Q: The target is the bacterial UPF0237 protein DRQ18_00665: MGLEPTKGKKVIVTVVGKDRPGIVAAMSGKIASFNVNILEISQTILSGYFTMTMVCDLSTGNTDFSTFKQELEREGERIGVRVYVQDEEIFRYTQRI

The starting minibinder is: GPGMRVREKLRSRRASVWVIEMEDGRFYVFLVEEDQRAAASRFFDDAFPGSSEDYHVRLRLVKTVPSLEEARRVAREAIREYQ

Folding the sequences together gives this model.
Amino acid sequence: MGLEPTKGKKVIVTVVGKDRPGIVAAMSGKIASFNVNILEISQTILSGYFTMTMVCDLSTGNTDFSTFKQELEREGERIGVRVYVQDEEIFRYTQRI
Amino acid sequence: GPGMRVREKLRSRRASVWVIEMEDGRFYVFLVEEDQRAAASRFFDDAFPGSSEDYHVRLRLVKTVPSLEEARRVAREAIREYQ
């Protein structure tokens, strides 16, 4: 019998690419379309390269992790940036002790 | 900028509290330390990363609420901690 463990409620969305207008609005708008809360935003622009990390709370959303990840990665492709979506539980596990 | 609209800013000696209306109709109340104020302004303006300068911003969410009225209440409470 397979148990599908509930992934953590928090998801880390990382966006990387060449800085251009509209990236923040596109990504935040897509996240909001799933009723997902953004808990924290960190953004760095260095030498024209854009890096943004958003901690998101999937527990408020109307989607599962796989769908959320797929749709955000598609949005990144549409606007010309790379998007990485990680379950915080896996991230937290690998950083224990 | 599109998808995010600054509705209110409250400022004290050490910090400010920004109320942001998100495209989904929710209101996010962010705490912005004074040294982050210019960076936060750039971040929320989105249409103006037009400066090619390097920058970094870190924003902390105080609370998400469903109405502007409640967001204002939360913001006033939050800023009192920094008087």

A: All structures and binding outcomes here are computed by a model, not measured.

Q: The binder's F43, on its first helix, packs against the target's V24, I41 and Q43. What does F43->Q do?

A: Predicted affinity is lower, and the model cannot place the binder with confidence. A polar amide is probably a poor substitute for a ring resting on valine and isoleucine.

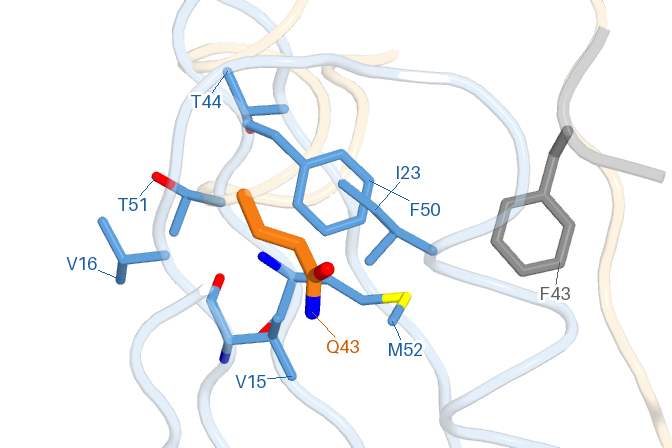
F43->Q overlaid on the parent's pose, with the old side chain gray, the new one orange, and target residues including I23, T44 and M52 blue. Dashes in these pictures mark polar contacts in a single prediction; some don't hold up in repeat predictions, and the text doesn't count them.

Q: How about F43->Y, which keeps a ring for those same target residues?

A: Computed binding goes down, again without a reliable pose. Tyrosine adds only a hydroxyl, so this patch may tolerate little polarity or extra length.

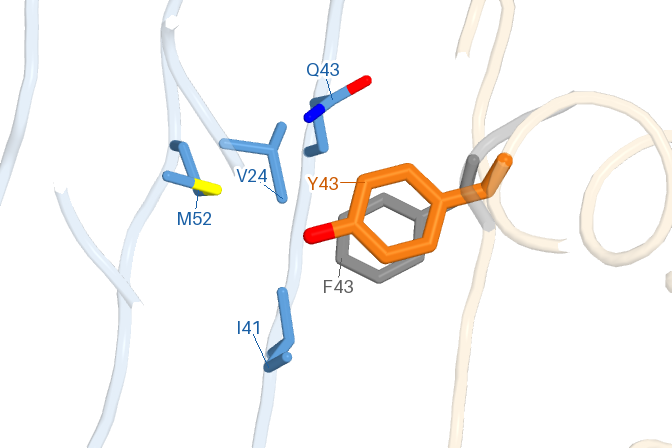
F43->Y overlaid on the parent's pose, with target V24, I41, Q43 and M52.

Q: The binder's loop residue D54 lies against target I45 and L46 and hydrogen-bonds to the backbone of target S47. What happens with D54->W?

A: This design has lower predicted affinity and an uncertain placement. The bulky indole likely cannot reproduce aspartate's hydrogen bond.

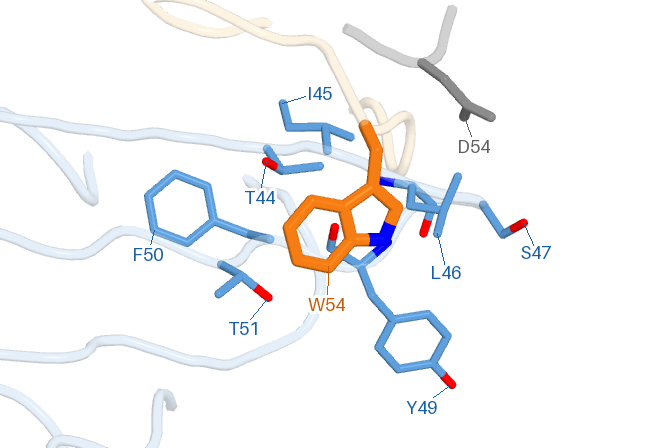
D54->W overlaid on the parent's pose, near target I45, L46 and S47.

Q: And D54->T, a small polar residue at that spot?

A: Computed binding goes down, and no dependable pose emerges. With both large and small replacements faring worse, aspartate's particular shape or charge seems to matter.

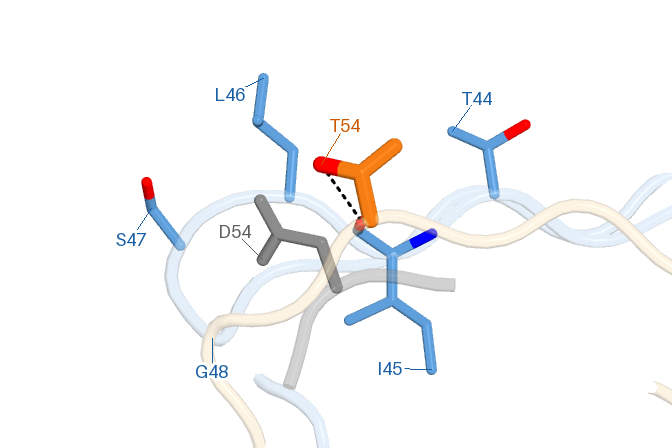
D54->T with target residues T44 through G48.

Q: What about R42->N + L59->Q? The binder's helical R42 only grazes target I45, while L59, on strand 4, pairs backbones with target I41 and packs against it.

A: Predicted affinity is lower, with no trustworthy arrangement of the complex. Losing leucine's hydrophobic contact is a plausible cause, but the two swaps cannot be separated.

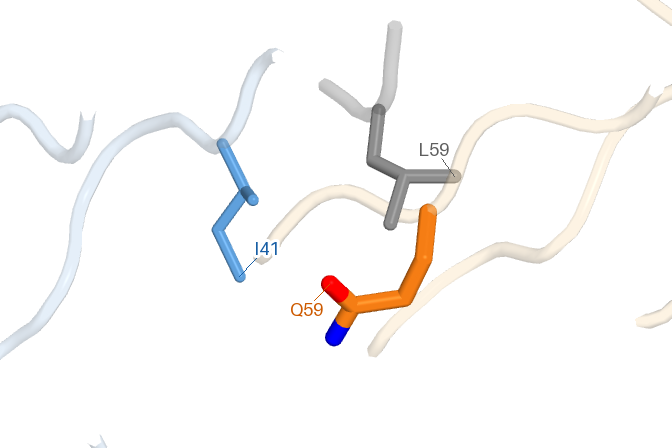
L59->Q overlaid on the parent's pose, beside target I41.

Q: Also on strand 4, the binder's Y55 packs against target Q43 and I45, hydrogen-bonds to the former and pairs backbones with the latter. How does Y55->R fare?

A: Computed binding goes up, and this design becomes the parent sequence. Arginine keeps both hydrogen-bonding interactions and the packing on I45, though not the packing on Q43. Elsewhere, binder R26 gains a hydrogen bond to the backbone of target V36. Arginine's long stem and polar tip may suit this mixed surface, but the local contacts don't clearly explain the gain.

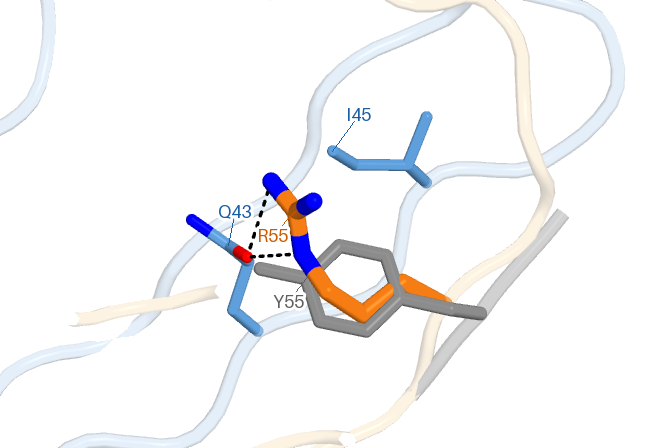
Y55->R with target Q43 and I45.

Q: The binder's M4, on strand 1, rests on target V24. What does M4->H give?

A: Predicted affinity is far lower, and the binder has no convincing pose. A rigid, polar ring probably fits this hydrophobic spot less well than flexible methionine.

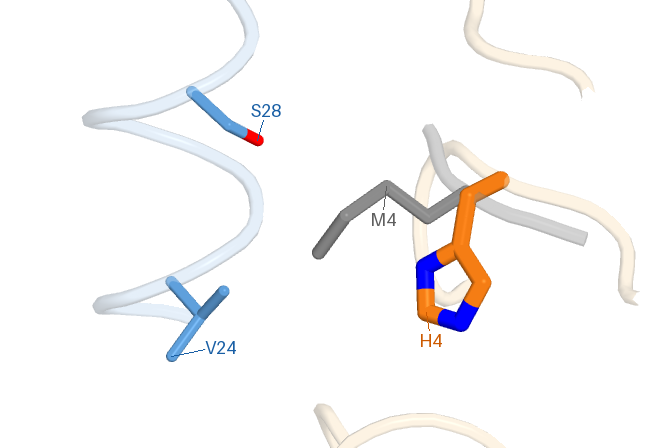
M4->H overlaid on the parent's pose, near target V24 and S28.

Q: The binder's D24 sits in a loop against target A32. What about D24->M?

A: Computed binding is about the same, so the parent sequence stays. Methionine finds no lasting contact, while binder M22 picks up target S28 and binder D46 hydrogen-bonds to the backbone of target G22. These gains may offset the lost contact.

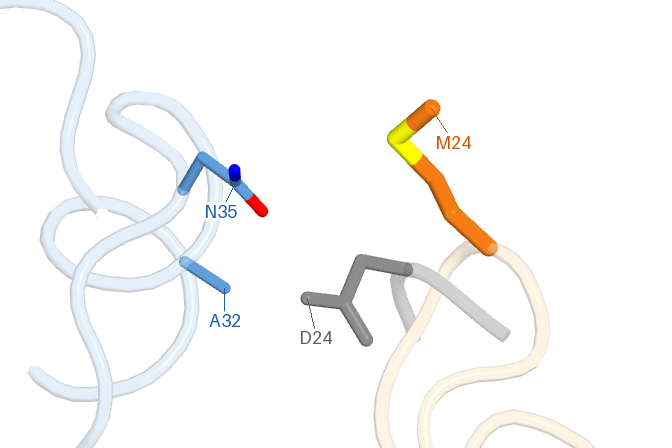
D24->M with target A32 and N35.

Q: What of D24->N + P66->G? Binder D24 touches target A32, and P66, in another loop, has no regular partner on the target.

A: Predicted affinity is higher, and both swaps enter the parent sequence. N24 hydrogen-bonds to target N35, while G66 stays out of contact. Binder Y28 gains packing on target N37, but binder M4 leaves target V24 and binder R26 loses its bond to target V36. The amide pairing may help, although glycine's flexibility could also contribute.

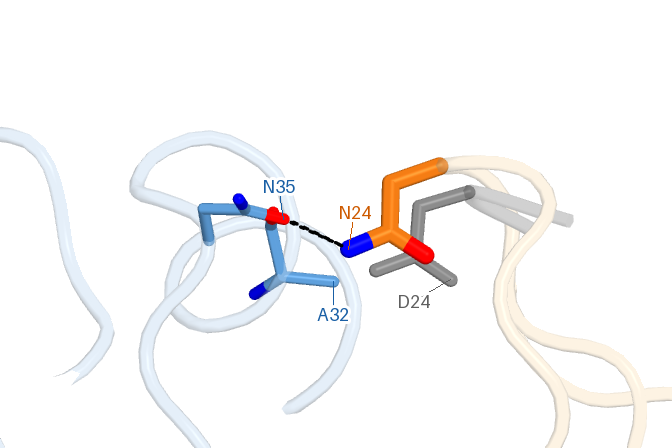
D24->N with target A32 and N35.

Q: On strand 3, the binder's Y28 now packs against target N37 and I38, and hydrogen-bonds to N37 and the backbone of target V36. What does Y28->Q do?

A: Computed binding goes up sharply, making this the new parent sequence. Glutamine still packs on N37 and hydrogen-bonds to the backbone of I38. Binder E23 and T64 come to rest on target G29 and N37, respectively, and binder D46 pairs backbones with target G22, though binder V57 stops packing on target Q43. The slimmer side chain may let the binder settle closer.

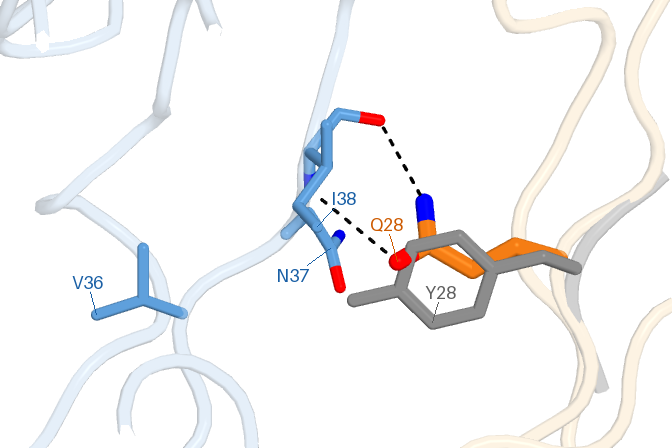
Y28->Q with target V36, N37 and I38.

Q: That leaves the binder's loop residue E23 against G29 in the target's helix. How does E23->A compare?

A: The design has higher predicted affinity, and the swap joins the parent sequence. Alanine just brushes target G29 and A32, so added contact is an unlikely explanation. Removing a long, charged side chain from an uncharged patch may be what helps.

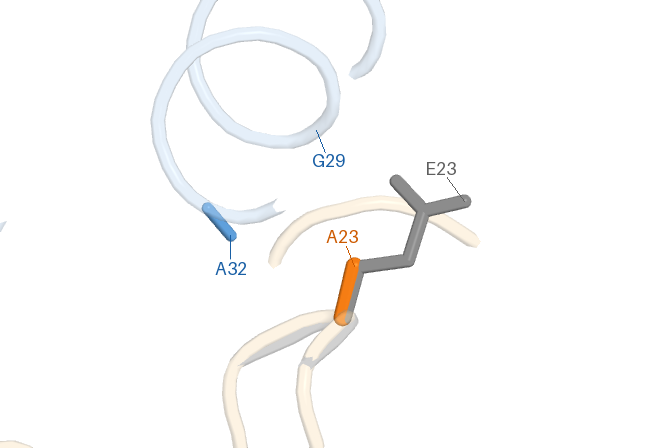
E23->A with target G29 and A32.

Q: Given that light contact with target G29 and A32, what happens with A23->N?

A: Predicted affinity is essentially unchanged, and alanine stays. Asparagine packs on G29, which suggests there is room for a modest neutral side chain but little reward for it.

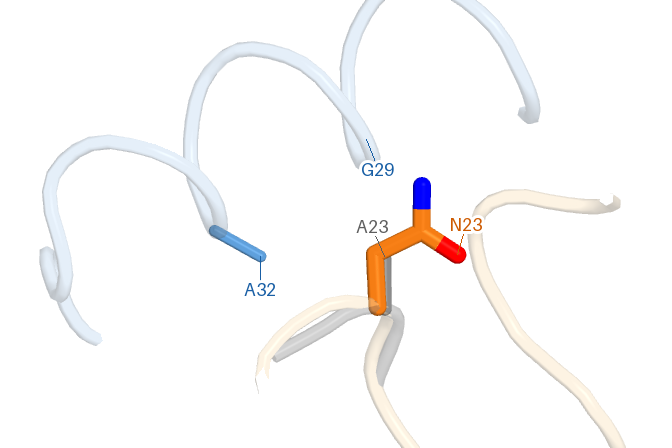
A23->N with target G29 and A32.

Q: What about Q28->H + R55->Y? Binder Q28 packs on target N37 and bonds to the backbone of target I38, while binder R55 packs and pairs backbones with target I45.

A: Computed binding goes down steeply. Both replacements preserve those contacts, with H28 adding packing on I38 and Y55 a hydrogen bond to target Q43. However, binder F43 loses its contact with target M52, and binder D46 loses a hydrogen bond to the G22 backbone. The rings may shift the binder's seating. Tyrosine has already fared worse than arginine at 55, but histidine's share is unknown.

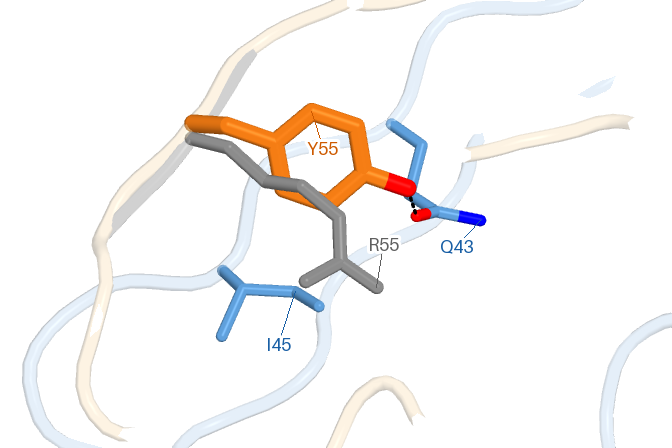
R55->Y with target Q43 and I45.

Q: And N24->S + F43->V? Binder N24 packs on target A32 and hydrogen-bonds to its backbone and to target N35. Binder F43 covers target V24, I41, Q43 and M52.

A: Predicted affinity is much lower. Serine only skims N35, and valine reaches just I41. Binder D46 loses contacts with target G22, V24 and A25, while binder F30 and V57 gain packing on target I38 and Q43, respectively. Both replacements look too short, though neither can be blamed alone.

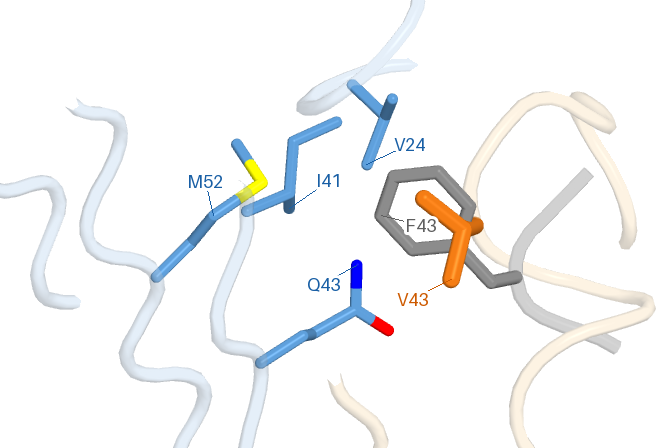
F43->V with target V24, I41, Q43 and M52.

Q: R55->K keeps the positive charge where the binder packs and pairs backbones with target I45. What results?

A: Computed binding goes down. Lysine retains both interactions, but binder D46 loses its backbone pairing with target G22. Charge alone seems insufficient, and arginine's broad guanidinium tip may matter, though the local contacts don't show how.

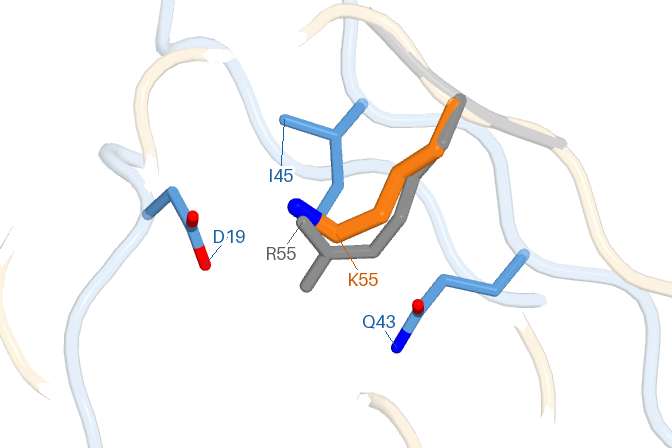
R55->K with target D19, Q43 and I45.

Q: What does A23->V do, where the binder's alanine lightly touches target G29 and A32?

A: Predicted affinity holds about level, so the swap is not kept. Valine packs on G29, and binder M22 touches A32. Alanine, asparagine and valine all perform similarly, consistent with the earlier gain coming from removing glutamate.

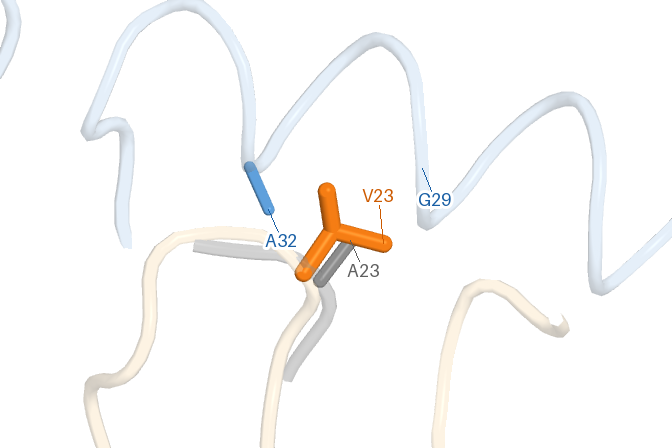
A23->V with target G29 and A32.

Q: Which design comes out best overall?

A: The one carrying E23->A + D24->N + Y28->Q + Y55->R + P66->G. It has a confidently modelled interface and far higher predicted affinity than the start.

Its sequence is: GPGMRVREKLRSRRASVWVIEMANGRFQVFLVEEDQRAAASRFFDDAFPGSSEDRHVRLRLVKTVGSLEEARRVAREAIREYQ

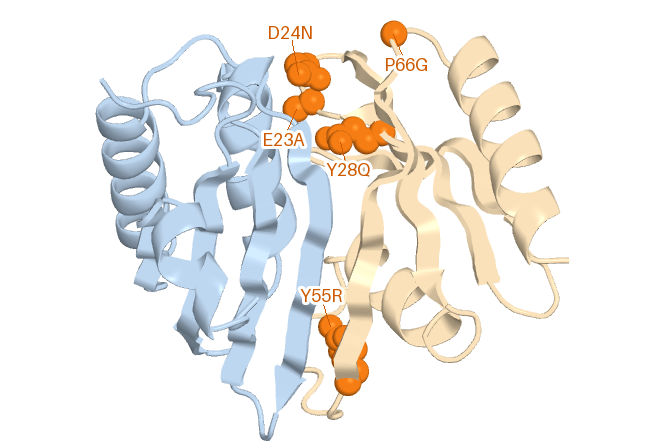
The final complex, with the target pale blue, the binder pale orange and the side chains that differ from the start as orange spheres.

Q: What does this target want from a binder?

A: The predictions favor a strand laid along the target's own, with binder R55, V57, L59 and L61 pairing backbones with target I45, Q43, I41 and L39. Binder R58 adds a salt bridge to target E40, and binder D46 holds the backbone of target G22 and A25, though neither position is varied here.

On the binder, they favor phenylalanine at 43 for the largely hydrophobic patch, methionine at 4, aspartate at 54, arginine at 55, glutamine at 28 and a small or modest neutral residue at 23. Asparagine at 24 and leucine at 59 also look suitable, although that evidence comes from paired swaps.

They disfavor polar replacements at 4 and 43, tryptophan or threonine at 54, tyrosine or lysine at 55, tyrosine at 28 and glutamate at 23.